# Designing a minibinder against the ribonuclease P protein component

A phenylalanine on a helix of the target, the ribonuclease P protein component from Bacteroidota, marks this binding site. Around it lie nonpolar side chains, small polar ones and several positive charges. The binder is a helical protein of 93 residues.

Target sequence: MHTFKKSERLCSQKLITELFSKGKSFYINPFKVVWHSTELAVGTPSQLLISVSKRNFKKAVDRNKVKRLIRESFRKNKAPLYEYCKLHEKQCIFMISYNTKIILPYSEIENKIKVILQRLVLEYEKSSK

Starting binder: QTLLEIMAEAAIDGKDNEDLIAVESFFDYVDVLIEHADDLAEAEAEEGDEDGETPEQIVARYRKRMRAELKKVKKESPALAEMVAEREEMLDQ

Predicted structure:
Amino acid sequence: MHTFKKSERLCSQKLITELFSKGKSFYINPFKVVWHSTELAVGTPSQLLISVSKRNFKKAVDRNKVKRLIRESFRKNKAPLYEYCKLHEKQCIFMISYNTKIILPYSEIENKIKVILQRLVLEYEKSSK
Amino acid sequence: QTLLEIMAEAAIDGKDNEDLIAVESFFDYVDVLIEHADDLAEAEAEEGDEDGETPEQIVARYRKRMRAELKKVKKESPALAEMVAEREEMLDQ
């Protein structure tokens, strides 16, 4: 069973401040990812913020559709990242920002989310040294 | 000094120093605040004392601060005016 609970959502202004002041970024087109290793008060391995800008999609229905596709992709594929975090006693926060005006097919979004998740593990391994 | 103010100053300085990361980071942060204002305001209201601001008041404060910093960035970095105008339009909707 793949879940995505409220505790896995990044909604803390303090943590968002840390993310943008201390975070590092990379691109997996059409996504921009900003990430930061930090301790979380809740026991989840990470908290995720999904951003789909009004600049790219004027209609809320379209933004919500994209957010849902990204959320579903993350929910189905997060296990390797979560297992890495639990094994190494790491917690993190990150934002996934969708930077295109086209709603991509789910399979394309999912493939990119898989790459993003693999890249996040590599970035954490690199920063732990 | 708020993170929004710090990032606005960094974007202004970054334009002069060709620091695209600072400029991009400011506008990304503004975009996050615009898109997530309601959720952030509800979370802030839940964490605050019961005497604190309502979610509606917090959203109004976020929007007011964003307009002020966008105006400052436009005034101090005219080259960023188009990027500022896009966000001002988003706030007006």
């Amino acid at each position: 069973m793949h879940t995505f609970k409220k505790s896995e959502r990044l909604c803390s202004q303090k943590l968002i401040t840390e993310l943008f002041s201390k975070g590092k970024s990379f691109y997996i087109n059409p996504f921009k990812v900003v990430w930061h290793s930090t301790e979380l008060a809740v026991g989840t391995p990470s908290q995720l913020l999904i951003s789909v800008s009004k600049r790219n999609f004027k209609k809320a229905v379209d933004r919500n559709k994209v957010k849902r596709l990204i959320r579903e992709s993350f929910r189905k594929n997060k296990a390797p990242l979560y297992e890495y975090c639990k094994l190494h006693e790491k917690q993190c926060i990150f934002m996934i920002s969708y930077n295109t005006k086209i709603i991509l097919p789910y399979s394309e979004i999912e493939n990119k989310i898989k790459v993003i998740l693999q890249r996040l593990v590599l970035e954490y391994e690199k920063s732990s040294k | 000094q708020t993170l929004l103010e710090i990032m606005a100053e960094a974007a202004i300085d970054g334009k002069d120093n060709e620091d695209l990361i600072a400029v991009e980071s400011f506008f990304d942060y503004v975009d996050v605040l615009i898109e997530h204002a309601d959720d952030l305001a509800e979370a802030e209201a839940e964490e605050g004392d019961e005497d604190g601001e309502t979610p509606e008041q917090i959203v109004a404060r976020y929007r007011k601060r964003m307009r002020a910093e966008l105006k400052k960035v436009k005034k101090e970095s005219p080259a960023l005016a188009e990027m500022v105008a896009e966000r001002e339009e988003m706030l007006d909707q």

All structures and effects on binding described here are computed, not measured in a laboratory. Each variant is made from the best design so far and compared with it. Target residues are always labelled as such, and all others belong to the binder.

## 1. L3S and H36Y

L3 in helix 1 touches target T17, while H36 in helix 2 touches target L49 and hydrogen-bonds to the backbone of target I50. Could you tell me whether L3S with H36Y is likely to hurt the interaction?

Prediction: Yes, it likely hurts it badly. The binder cannot be placed reliably, so its new contacts are unknown, and neither replacement can be blamed alone.

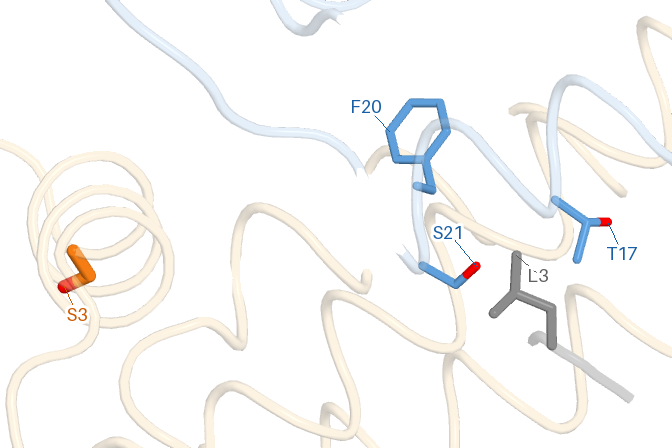
L3S, laid onto the earlier design's pose near target T17, F20 and S21, with the old side chain gray, the new one orange and target residues blue. Here and below, any dashes link polar atoms that lie close in one sampled model; a bond that most other predictions lack is treated as absent in the text.

## 2. H36Q

Can you determine whether binding rises after H36Q, which changes only the histidine contacting target L49 and I50?

Prediction: No, it stays about flat. Glutamine keeps both the packing and the backbone hydrogen bond, suggesting that the ring is dispensable. H36 stays.

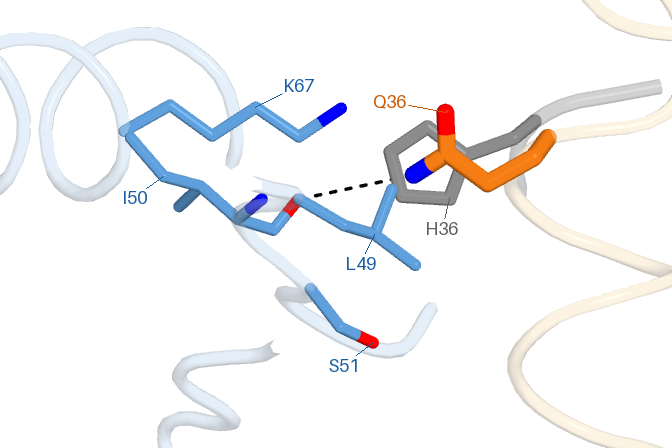
H36Q beside target L49, I50, S51 and K67.

## 3. R87Y

R87 in helix 4 lies against target R55, another positive residue. What does R87Y do to affinity?

Prediction: It raises it. Tyrosine keeps the contact, probably while relieving charge repulsion. In addition, D31 hydrogen-bonds to target S53, and target R55 gains a contact with M83 and a salt bridge with E86. R87Y is carried forward.

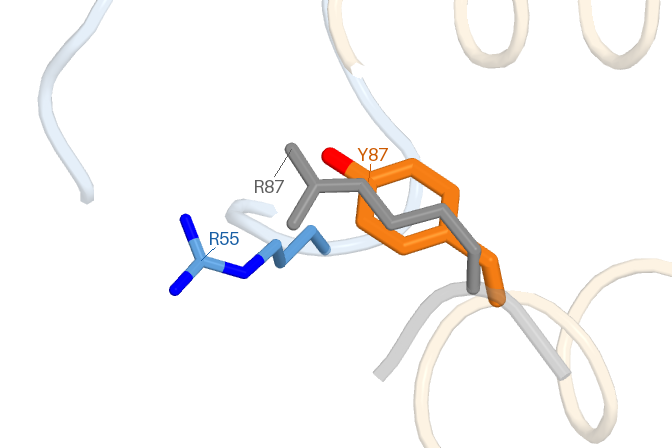
R87Y beside target R55.

## 4. D51G

D51 sits in a loop with no lasting target contact. Is D51G likely to hurt the interaction?

Prediction: No, it probably stays the same. Glycine does not engage the target either, and is not kept.

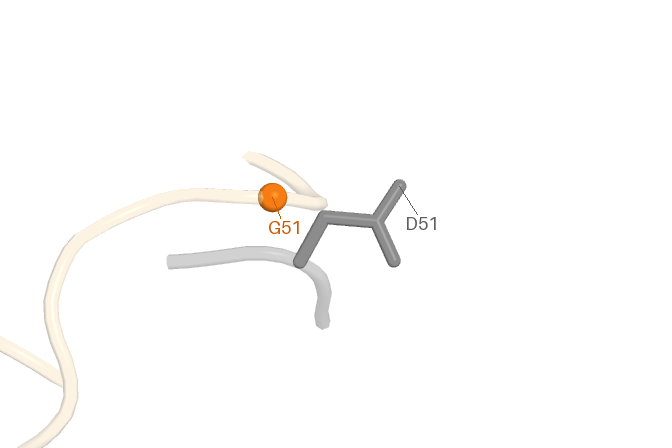
D51G, with no target residue close enough to draw.

## 5. I34A and Y87R

I34 in helix 2 grazes target K54, and Y87 rests against target R55. Does binding rise after I34A with Y87R?

Prediction: No, it falls. A34 still grazes target K54, but R87 again puts like charges together, and the hydrogen bonds to target Q13 and S53 disappear. Renewed repulsion fits variant 3, although I34A may contribute.

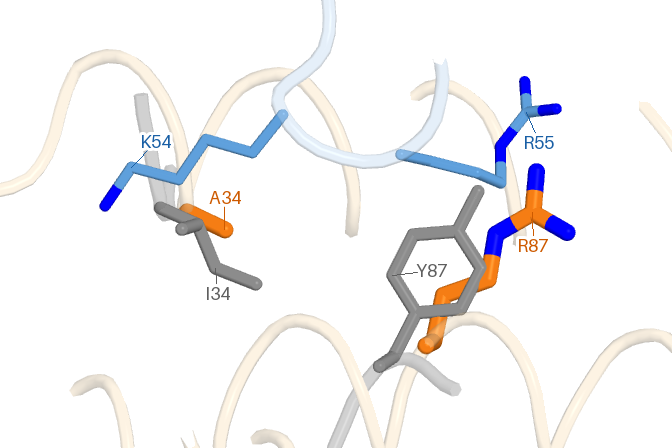
Y87R and I34A beside target K54 and R55.

## 6. D13N

D13 in helix 1 has no regular partner on the target. What does D13N do to affinity?

Prediction: Nothing meaningful. Asparagine also finds no partner, which may explain why removing the charge matters little. I34 settles against target K54, but the variant is set aside.

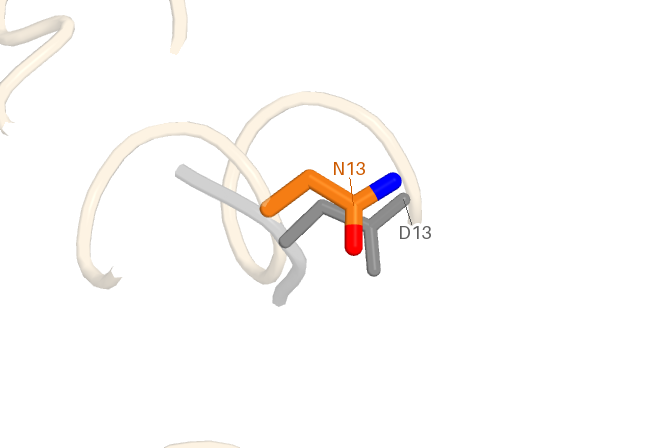
D13N, with no target residue near enough to show.

## 7. L3F and D38E

L3 now touches target T17 and S21, while D38 in helix 2 makes no consistent contact. Could you say whether L3F with D38E is likely to hurt the interaction?

Prediction: No, it should actually help. F3 keeps those contacts and also reaches target F20, whereas E38 remains unengaged. Elsewhere, I34 meets target K54 and D39 forms a salt bridge with target R9. Broader nonpolar packing by F3 is a plausible cause, though neither replacement is tested alone. Both are carried forward.

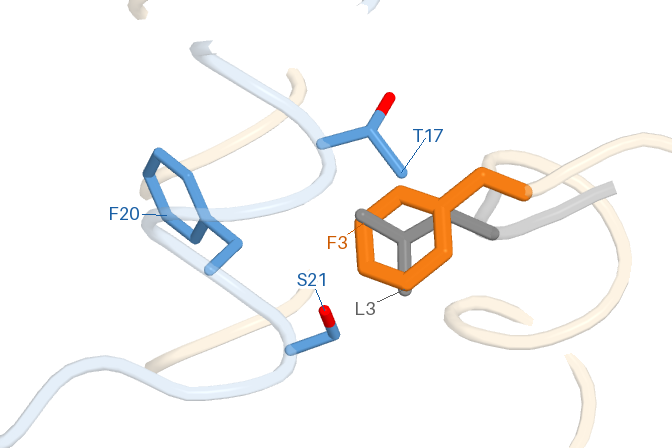
L3F beside target T17, F20 and S21.

## 8. D31G and E86N

D31 in helix 2 hydrogen-bonds to target S53, and E86 in helix 4 touches target R55. Can you determine whether binding rises after D31G with E86N?

Prediction: No, it falls. G31 loses the bond, N86 only brushes target K54, R55 and K58, and Y87 and M90 lose contact with target R55. Removing acids beside this positive loop may be costly, and glycine may also loosen the helix.

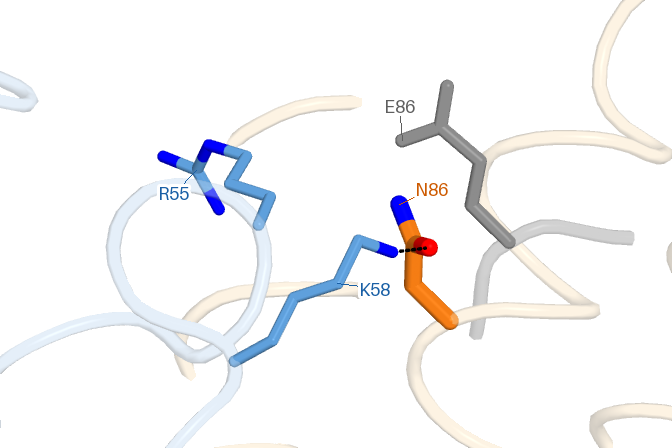
E86N beside target R55 and K58.

## 9. I34Q and Y87E

I34 lies against target K54, and Y87 against target R55. What do I34Q and Y87E together do to affinity?

Prediction: Affinity holds about steady. Q34 loses its contact, while E87 and D31 form salt bridges with target R55. The effects may cancel, or each may be small. Neither replacement is kept.

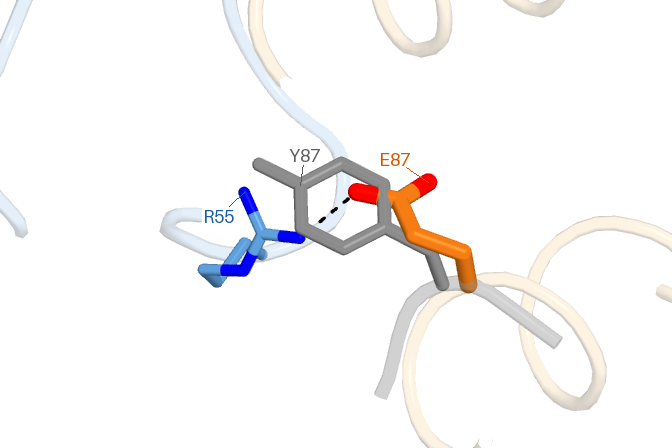
Y87E beside target R55.

## 10. D39Y

D39 in helix 2 forms a salt bridge with target R9. Is D39Y likely to hurt the interaction?

Prediction: Yes, it likely does. Tyrosine gives up the bridge and only skims target C11. A bulky neutral ring may suit these positive surroundings less well than a small acid.

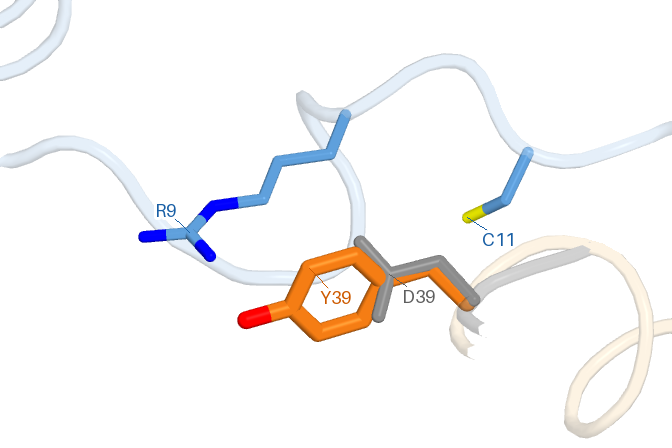
D39Y beside target R9 and C11.

## 11. F3S and Y29W

F3 touches target T17, F20 and S21, and Y29 in helix 2 touches target I16 and F20. Does binding rise after F3S with Y29W?

Prediction: No, it falls. S3 reaches only target T17, to which it hydrogen-bonds. W29 keeps the tyrosine's partners, but V32 and L40 lose target I16. Poorer nonpolar packing is a likely reason, and either replacement could be responsible.

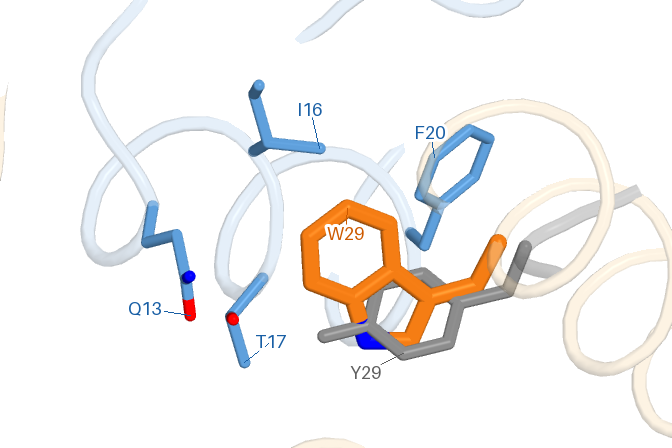
Y29W beside target Q13, I16, T17 and F20.

## 12. L33P

L33 in helix 2 makes only glancing contact with target Q13. What does L33P do to affinity?

Prediction: It lowers it sharply. P33 has no stable contact, and the salt bridges from E24 to target K32 and from D39 to target R9 vanish. Proline cannot donate a backbone hydrogen bond, so it probably distorts the main binding helix.

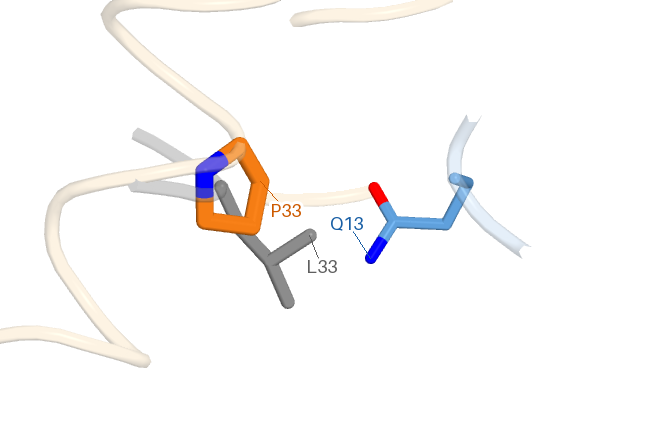
L33P beside target Q13.

## 13. Y29L

Y29 rests against target I16 and F20. Could you tell me whether Y29L is likely to hurt the interaction?

Prediction: Yes, it likely hurts it severely. Leucine keeps target F20 but loses target I16. Being nonpolar is apparently not enough here without the ring's reach and shape.

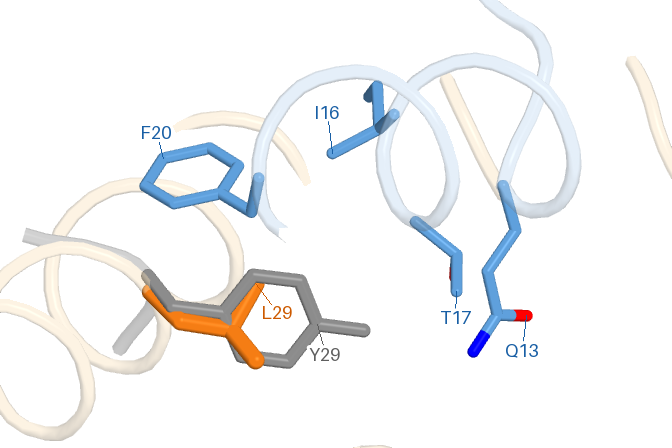
Y29L beside target Q13, I16, T17 and F20.

## 14. V32M

V32 in helix 2 nestles among target I16, F20 and L49. Can you determine whether binding rises after V32M?

Prediction: No, it stays about flat. Methionine touches the same residues, so this patch seems to accept a longer, flexible nonpolar chain. The D39 bridge to target R9 is lost, hinting that it is not essential. V32 stays.

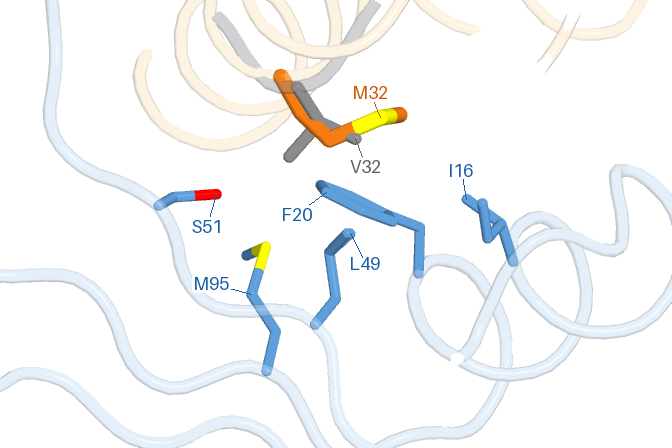
V32M beside target I16, F20, L49, S51 and M95.

## 15. Y87E

Y87 leans on target R55. What does Y87E alone do to affinity?

Prediction: Nothing meaningful. E87 and D31 form salt bridges with target R55, yet glutamate only matches tyrosine. This suggests that avoiding positive charge matters most at position 87. Y87 stays.

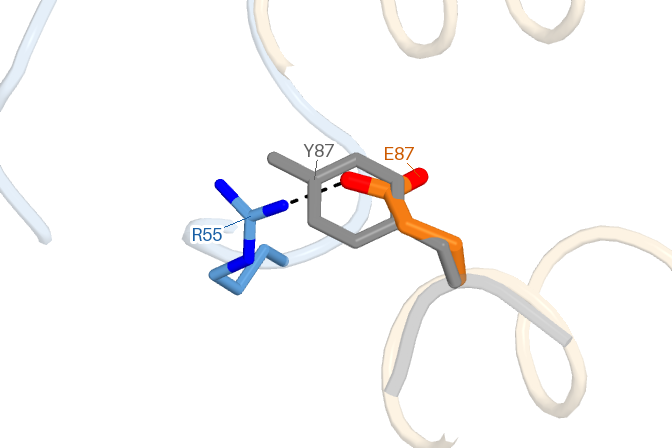
Y87E next to target R55.

## 16. E69A

E69 in helix 3 has no persistent target contact. Is E69A likely to hurt the interaction?

Prediction: No, it should actually help. Alanine does not engage the target either, so the contacts do not explain the gain. E69A is carried forward.

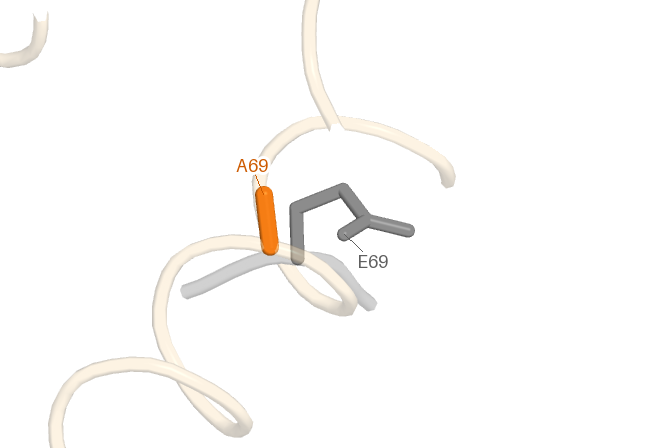
E69A, with no target residue close enough to draw.

## 17. L40A and E86S

L40 in helix 2 touches target C11 and I16, and E86 forms a salt bridge with target R55. Does binding rise after L40A with E86S?

Prediction: No, it falls. The binder shifts, with A40 touching target Q13 and the S86 backbone hydrogen-bonding to target K54. M7 loses target F20, and E24 loses its hydrogen bond to target Y27. Either shortened side chain may have cost the binder an anchor.

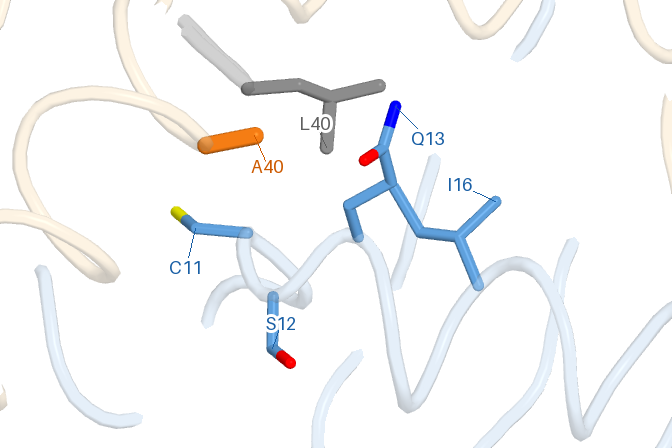
L40A beside target C11, S12, Q13 and I16.

## 18. F3Y

F3 covers target T17, F20 and S21. What does F3Y do to affinity?

Prediction: It lowers it. Tyrosine keeps those contacts and adds hydrogen bonds to the backbone of target F20 and S21, but M7 loses target F20. The new bonds may not repay the disturbed packing and the cost of stripping water from the hydroxyl.

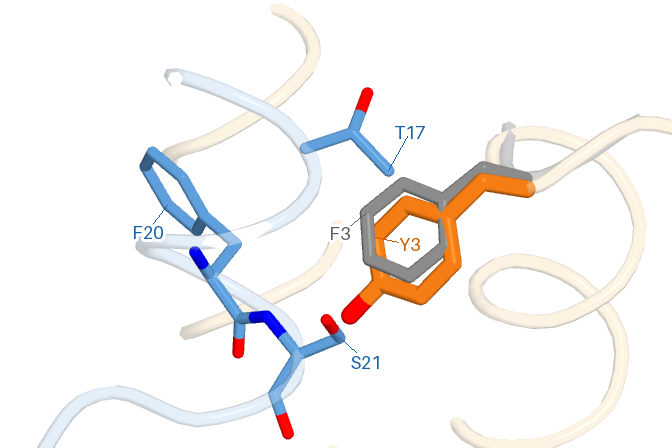
F3Y beside target T17, F20 and S21.

## 19. Y29S

In the best design so far, Y29 touches target I16 and F20 and hydrogen-bonds to target Q13. Could you say whether Y29S is likely to hurt the interaction?

Prediction: Yes, it likely hurts it greatly. Serine retains only target F20. F3 picks up target Q13 and I16, but V32 loses target I16 and E35 no longer lies against target K67. As with leucine, the smaller side chain probably cannot fill the ring's place.

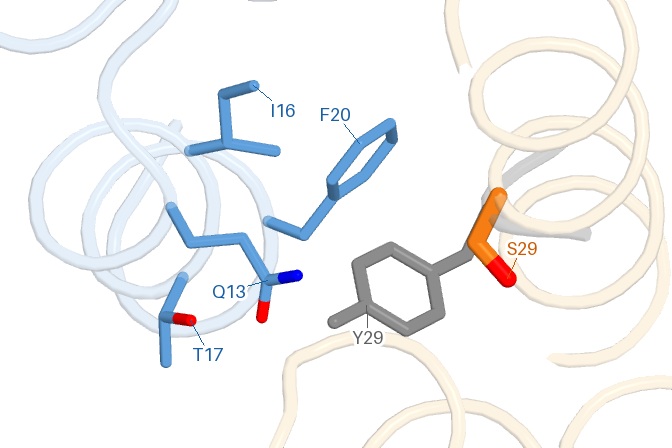
Y29S beside target Q13, I16, T17 and F20.

## What this target wants from a binder

The best design overall is variant 16, which carries L3F, D38E, E69A and R87Y. It is predicted to bind far better than the starting binder, and its interface is modelled with confidence.

Final binder: QTFLEIMAEAAIDGKDNEDLIAVESFFDYVDVLIEHAEDLAEAEAEEGDEDGETPEQIVARYRKRMRAALKKVKKESPALAEMVAEYEEMLDQ

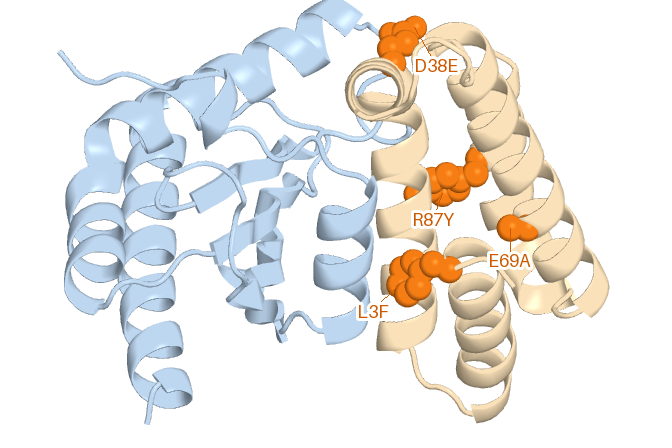
The final complex, with the target pale blue, the binder pale orange and side chains that differ from the start as orange spheres.

The predictions favor an unbroken helix 2 laid across target I16, F20 and L49. Tyrosine is preferred at position 29, and position 32 accepts valine or methionine. F3, M7 and L40 extend the nonpolar cover, with phenylalanine preferred to tyrosine at position 3. Histidine or glutamine at position 36 can bond to the backbone of target I50.

Around this core, the favored design meets positive charges with acids: E24 and D28 pair with target K32, E35 with target K67, and E86 with target R55. D31 hydrogen-bonds to target S53, and position 87 does about equally well with tyrosine or glutamate. Alanine is favored at position 69, though no contact shows why.

The predictions argue against arginine at position 87, proline at 33, leucine or serine at 29, and tyrosine at 39. They also caution against judging a replacement by its new polar bonds, since added hydrogen bonds and salt bridges do not reliably improve computed binding.